Nanobody recognition of a DUF3846 domain-containing protein

A phenylalanine one place from the C terminus stood out in an otherwise acid-rich site on the target, a DUF3846 domain-containing protein from Erysipelotrichaceae. The binder was a nanobody of 117 residues. All structures and outcomes described here were predicted by a model, and none came from experiment.

Target sequence: MKEEKIKVLVVEPQKKPRVEVIENTLDAKREIVQGEIELVELSDTADLICNEEGKYIGLEANRRFGNDVLVGTFLIVGSDGSEDFCSLSEEDIALYMERFGQIEDLKQEDIPEICYKIYGFE

Starting nanobody: EVQLVESGGGLVQPGGSLRLSCAASGGKRRILAMGWFRQAPGKEREFVAAINLISGRTAYADSVKGRFTISADNSKNTAYLQMNSLKPEDTAVYYCAKIRGLGLADWGQGTLVTVSS

Numbering runs sequentially along each chain and follows no antibody scheme. Each round changed the best design so far, called the parent sequence, and was judged against it.

Round 1. The changes were Leu32Tyr in CDR1 and Arg100Lys in CDR3, and predicted binding improved. The starting nanobody had no reliable placement on the target. Now its Tyr32 lay against target Leu39 and hydrogen-bonded to target Asp47, while its Lys100 rested on target Glu41 and paired with it backbone to backbone. Tyrosine's ring and hydroxyl plausibly suited this mixed nonpolar and acidic patch, although neither change could be credited alone. Both were carried forward.

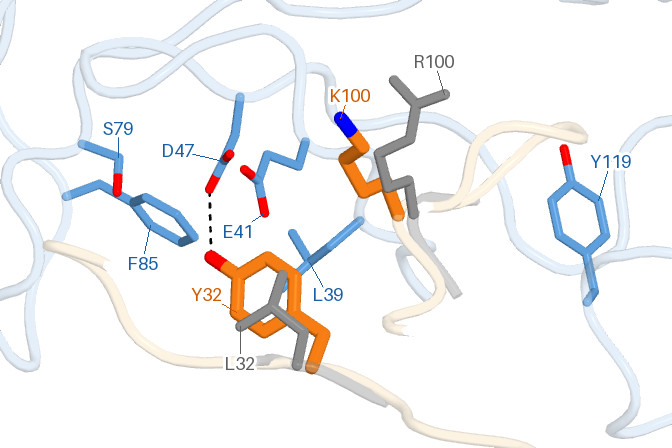
Arg100Lys and Leu32Tyr, with old side chains in gray, new ones in orange, and target residues including Leu39, Glu41 and Asp47 in blue. Only one of the repeated predictions is pictured each time, with dashes for its possible hydrogen bonds; the text goes by what most predictions agree on, which may be fewer bonds.

Round 2. The mutant carrying Arg29Lys, Tyr32Ile and Gly101Glu was classed as lower in predicted affinity. The parent's Arg29 had formed salt bridges with target Glu41 and Asp47 and a hydrogen bond to the target's Ser43 backbone. The mutant could not be placed with confidence. Lysine may have failed to reproduce that network, or the new glutamate may have been repelled by the acidic surface.

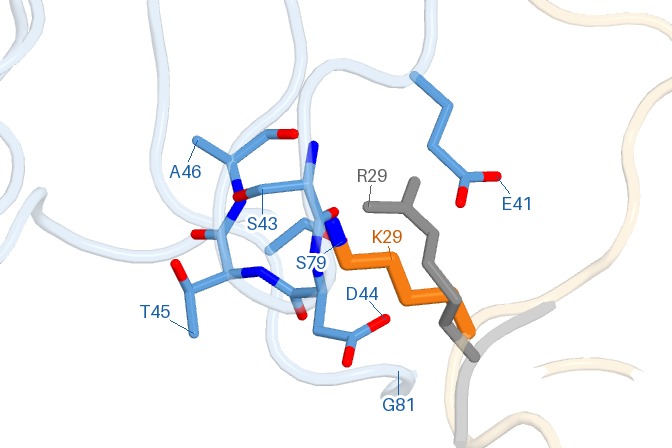
Arg29Lys, overlaid on the parent's pose, near target Glu41, Ser43 and Asp44.

Round 3. Arg30Asp and Ile99Leu, placed in the parent sequence, seemed strongly unfavorable to modelled binding. Binder Arg30 had only grazed target Gly81, Ser82 and Glu83, while binder Ile99 had rested on target Phe121. No dependable complex remained. Repulsion between the aspartate and target Glu83 was a possible cause.

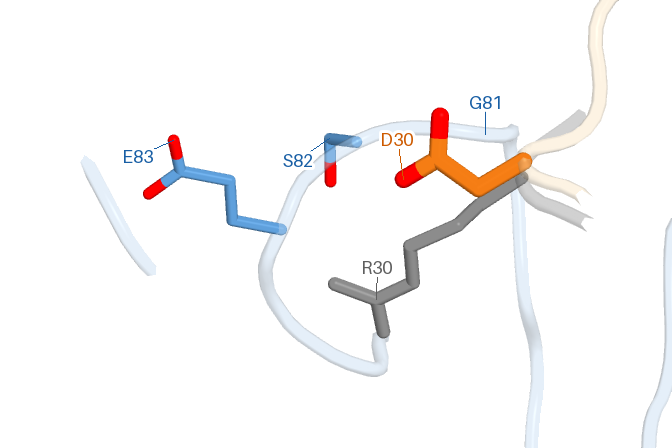
Arg30Asp, overlaid on the parent's pose, beside target Gly81, Ser82 and Glu83.

Round 4. Arg29Tyr, Ala50Trp and Gly101Pro left the predicted hold on the target far looser, with no trustworthy pose. Tyrosine could not supply the salt bridges of binder Arg29. Tryptophan added bulk where binder Ala50 had already met target Phe121, and proline constrained CDR3 near target Val40. Any of these could have contributed.

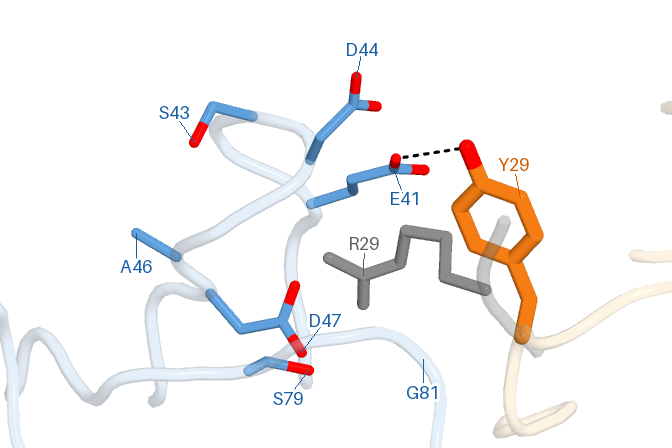
Arg29Tyr among target Glu41, Asp44 and Asp47.

Round 5. This round concerned Ile99Leu, Lys100Gly and Leu102Tyr, all in CDR3, and computed binding worsened greatly. The original residues had lain against target Phe121, Glu41, and the Val40 and Phe65 pair, respectively. The variant had no convincing placement. Glycine may have loosened the backbone pairing with target Glu41, and tyrosine may have fitted the nonpolar patch poorly.

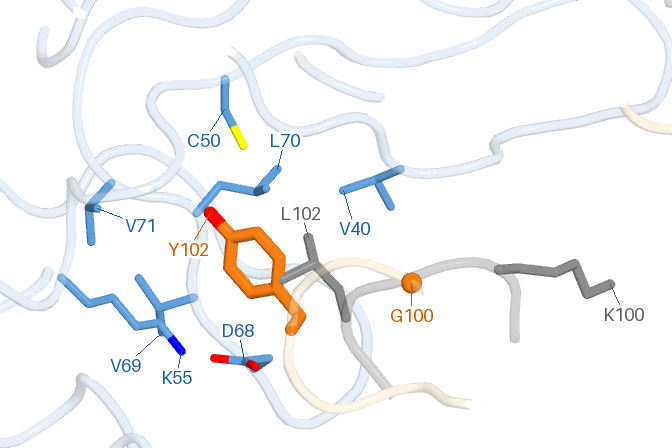
Leu102Tyr and Lys100Gly with target Val40, Asp68 and Leu70.

Round 6. The Arg29Ile and Gly103Leu mutant was predicted to have reduced affinity, and its position on the target was uncertain. Isoleucine removed the charge facing target Glu41 and Asp47. Leucine added a side chain where the backbone of binder Gly103 had hydrogen-bonded to target Tyr119. The two effects could not be separated.

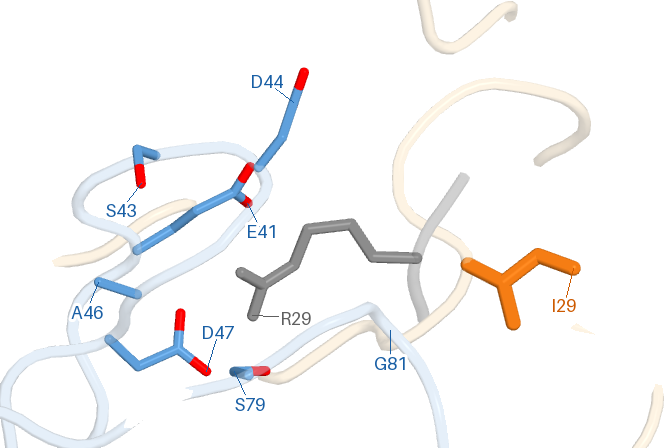
Arg29Ile near target Glu41, Ser43 and Asp47.

Round 7. Asn52Asp and Arg57Ile, both in CDR2, appeared inconsequential for predicted binding. Binder Asn52 had leaned on target Phe121, and binder Arg57 had brushed target Phe121 and Glu122. In a shifted pose, the aspartate just reached target Ile118 and Tyr119, and the isoleucine found no lasting partner. The old contacts probably contributed little at this stage. The parent sequence was retained.

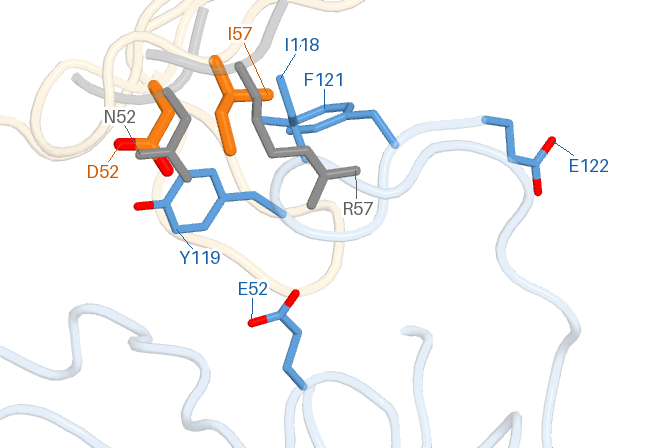
Asn52Asp and Arg57Ile with target Ile118, Tyr119, Phe121 and Glu122.

Round 8. Tyr32Val left the modelled hold about as it was. Valine touched target Leu39 and Glu41 but could not hydrogen-bond to target Asp47. The binder moved, and its Lys100 lost the backbone pairing, while its Asn52 gained hydrogen bonds to target Glu38 and the Leu39 backbone, and its Phe37 met target Phe121. Gains may have offset losses. Tyrosine stayed in the parent sequence.

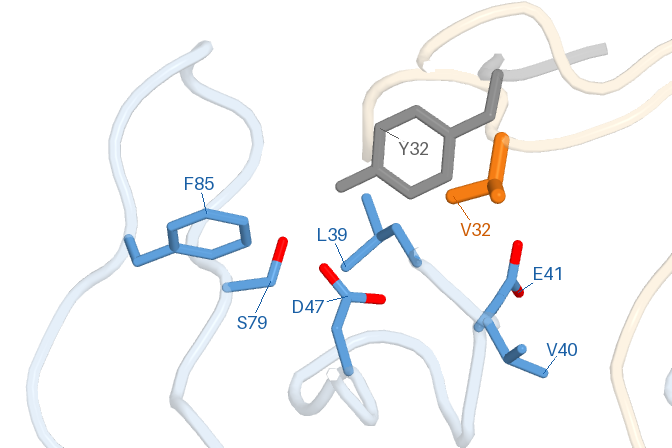
Tyr32Val beside target Leu39, Glu41 and Asp47.

Round 9. The sole change was Gly101Ile, and predicted binding worsened sharply. The glycine had scarcely reached target Val40, yet replacing it left no credible pose. So faint a contact did not explain the loss. The loop may have needed glycine's small size or backbone freedom, neither of which a branched side chain offers.

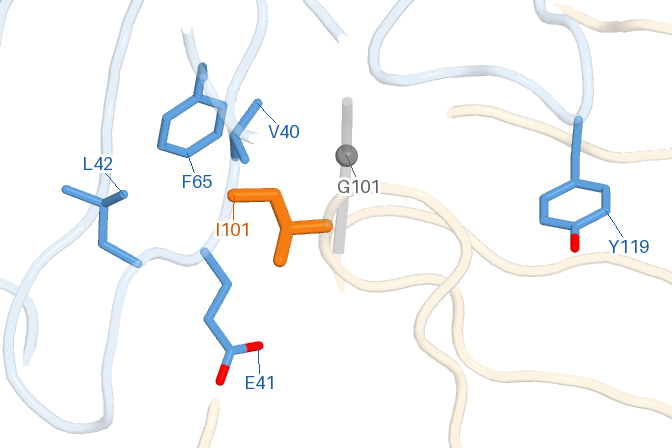
Gly101Ile near target Val40, Glu41 and Phe65.

Round 10. The Tyr32His and Lys100Gly mutant was classed as much lower in computed affinity. The parent's contacts with target Leu39, Asp47 and Glu41 gave way to an ill-defined complex. Since valine had been tolerated at binder position 32, the missing hydroxyl seemed an insufficient explanation. Histidine's polarity or glycine's flexibility may have mattered.

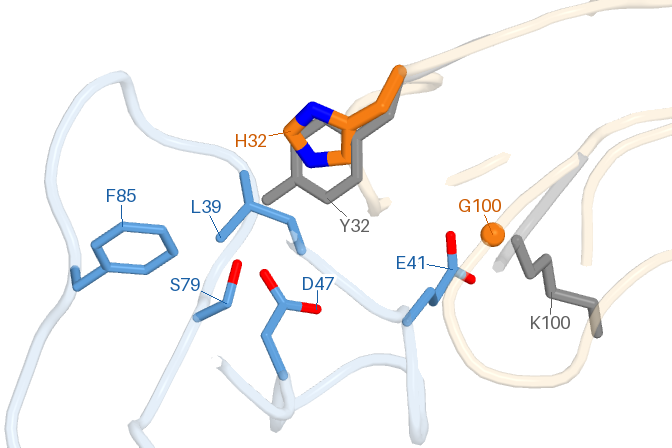
Tyr32His and Lys100Gly, overlaid on the parent's pose, with target Leu39, Glu41 and Asp47.

Round 11. Gly101Thr and Gly103Phe, introduced together, seemed unfavorable to predicted binding. The first glycine had skimmed target Val40, and the second had bonded through its backbone to target Tyr119. With both replaced, no reliable pose emerged. Threonine branches close to the backbone, as isoleucine does, and may have strained the loop similarly.

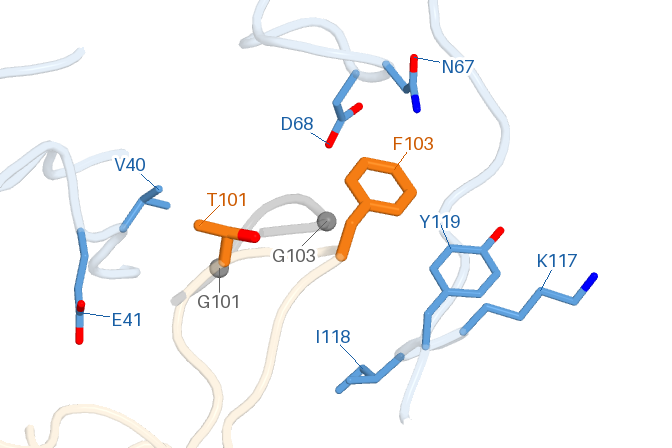
Gly103Phe and Gly101Thr near target Val40, Asp68 and Tyr119.

Round 12. Arg29Tyr and Tyr32Arg left the expected hold much looser and the binding geometry unresolved. The exchange preserved the composition and charge of CDR1, but took arginine from its salt bridges with target Glu41 and Asp47 and put one where tyrosine had covered target Leu39. Placement of the side chains apparently mattered more than net charge.

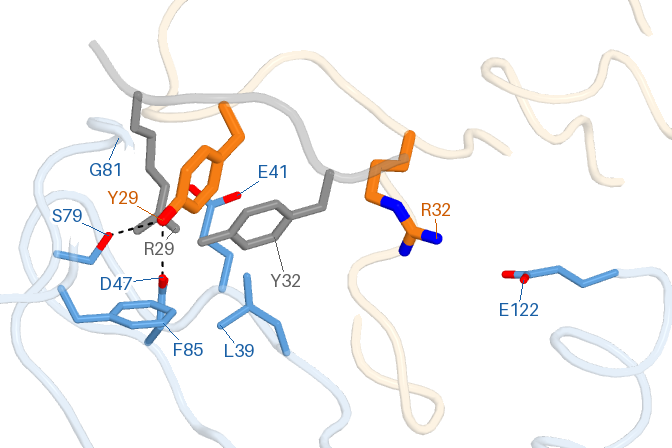
Arg29Tyr and Tyr32Arg with target Leu39, Glu41 and Asp47.

Round 13. The changes examined were Ala33Ile, Ile99Met and Gly101Met, and modelled binding worsened greatly. Binder Ala33 and Ile99 had both contacted target Phe121, and the variant could not be positioned reliably. The result again fitted a need for glycine at binder position 101, although crowding around the target's ring was also possible.

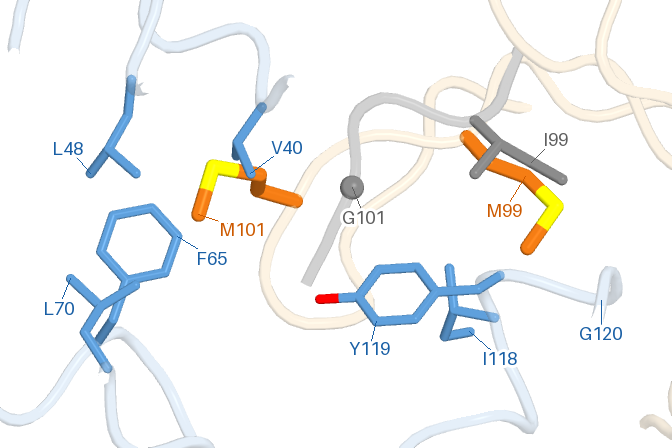
Gly101Met and Ile99Met, overlaid on the parent's pose, near target Val40, Phe65 and Tyr119.

Round 14. The single mutant Leu102Val was predicted to be affinity-reducing. Leucine had nestled against target Val40 and Phe65, whereas valine yielded no well-defined complex. Both side chains are nonpolar, so the loss probably reflected valine's shorter reach or different branching.

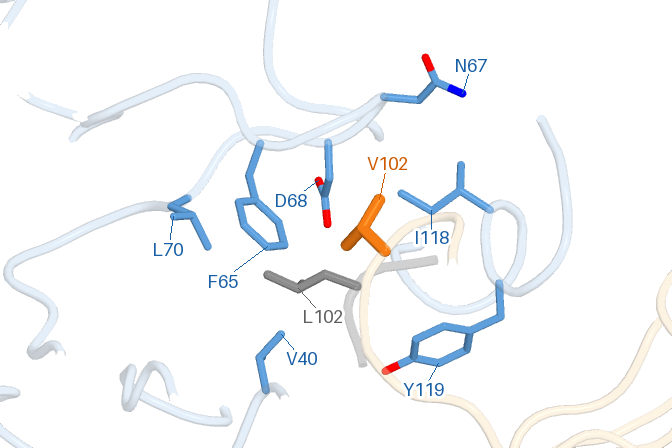
Leu102Val facing target Val40, Phe65 and Leu70.

Round 15. Gly103Arg, placed in the parent sequence, appeared highly favorable to predicted binding. Glycine's backbone bond to target Tyr119 gave way to arginine lying along target Pro112 and Gly120, despite the like charge of target Lys55 nearby. As the pose shifted, binder Tyr32, Ala33 and Phe37 gained contacts with target Phe85, Tyr119 and Phe121, respectively, while binder Ala33 left target Phe121 and binder Leu104 left target Phe65. The benefit may have come from this wider reseating. The change was carried forward.

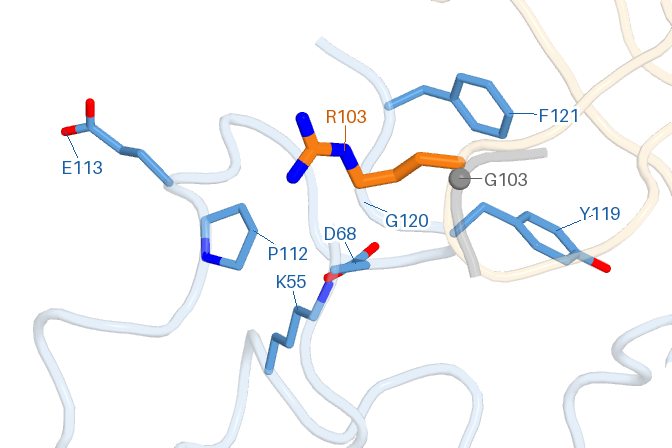
Gly103Arg, with the old binder overlaid on the new pose, near target Lys55, Pro112 and Gly120.

Round 16. Arg29Gly left the computed hold far looser, with no secure placement. Removing the side chain eliminated its salt bridges to target Glu41 and Asp47 and its hydrogen bond to the target's Ser43 backbone. This change isolated the arginine's importance, which probably arose from a guanidinium group able to engage several acceptors at once.

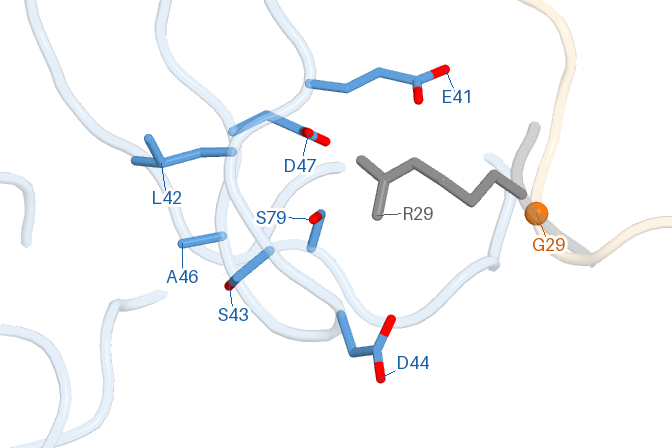
Arg29Gly, overlaid on the parent's pose, beside target Glu41, Ser43 and Asp47.

Round 17. The changes were Arg30Phe, Ile99Leu and Leu104Arg, and predicted binding improved. Binder Arg30 had bonded to the backbone of target Glu83, whereas phenylalanine lay over target Ser82 and Glu83 and paired its backbone with that of target Gly81. Binder Leu104 had hardly reached target Phe121, whereas arginine bonded to the target's Glu41 backbone and rested on its Phe65. Binder Leu99 touched target Tyr119 and Phe121 more lightly than isoleucine had. The pose adjusted, bringing binder Phe47 onto target Ile118 and Tyr119 and adding a hydrogen bond from binder Tyr32 to target Ser79. All three changes were kept, their separate contributions unknown.

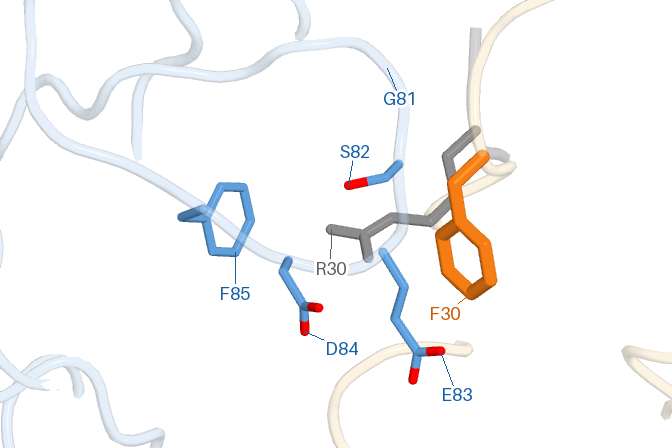
Arg30Phe beside target Gly81, Ser82 and Glu83.

Round 18. The Arg29Tyr and Tyr32Phe mutant was classed as far lower in predicted affinity. In an altered pose, binder Tyr29 merely brushed target Gly81, and the arginine's salt bridges were gone. Binder Phe32 still met target Leu39 and Phe85 but lacked the hydroxyl for target Asp47 and Ser79. New CDR2 contacts with target Glu52 and Leu26 evidently did not compensate.

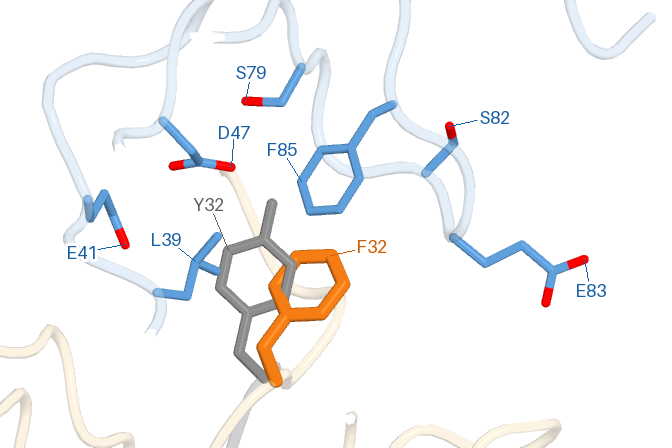
Tyr32Phe among target Leu39, Asp47, Ser79 and Phe85.

Round 19. Ile51Val and Ile54Lys seemed unfavorable to modelled binding. Binder position 51 traded a faint contact with target Phe121 for one with target Ile118. Binder Ile54 had rested on target Leu39, but lysine instead met target Phe121 and bonded to the target's Glu83 backbone. The binder shifted, and its Tyr32 left target Glu41 and Asp47. A charge at a formerly nonpolar contact may have driven the move. Neither change was kept.

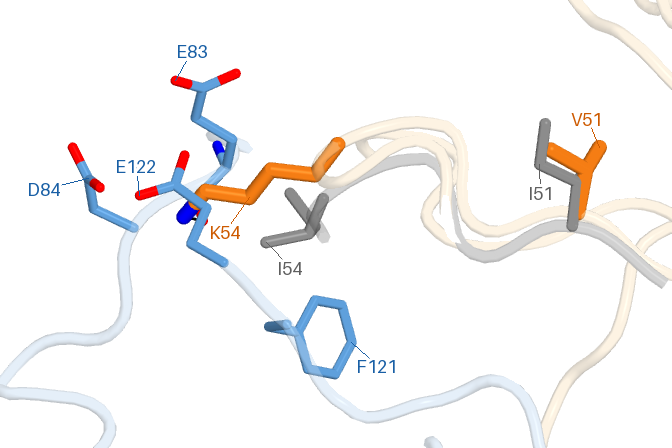
Ile54Lys and Ile51Val, with the old binder overlaid on the new pose, near target Glu83 and Phe121.

The best design was that of round 17, carrying Arg30Phe, Leu32Tyr, Ile99Leu, Arg100Lys, Gly103Arg and Leu104Arg. It was predicted to bind far better than the start, through a confidently modelled interface.

Final sequence: EVQLVESGGGLVQPGGSLRLSCAASGGKRFIYAMGWFRQAPGKEREFVAAINLISGRTAYADSVKGRFTISADNSKNTAYLQMNSLKPEDTAVYYCAKLKGLRRADWGQGTLVTVSS

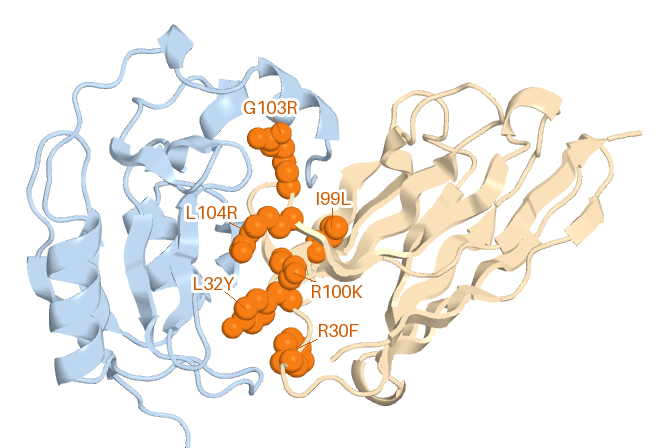
The whole final complex, with the target in pale blue, the binder in pale orange, and side chains that differ from the start as orange spheres.

The predictions favored a binder organized around target Glu41 and Asp47. Binder Arg29 bridged both, and every variant lacking it fared worse. Target Glu41 also took a salt bridge from binder Lys98, while its backbone bonded to binder Lys100 and Arg104. Tyrosine at binder position 32 combined packing with hydrogen bonds, although valine had served about equally in an earlier parent. In CDR3, the predictions favored glycine at 101, leucine at 102 against target Val40, Phe65 and Leu70, and arginine at 103, which in the final pose formed a salt bridge with target Asp68.

Around this core, the favored design set nonpolar side chains against the target: Phe30 on the target's Ser82 loop, Ile54 on target Leu39, framework Phe37 and Phe47 on target Tyr119, and Ala50 and Ala59 on target Phe121. Binder Arg57 also lay against that ring and bridged to target Glu52. The predictions argued most clearly against removing binder Arg29, enlarging Gly101 or shortening Leu102 and, less certainly, against an acid at binder position 30 or a lysine at 54.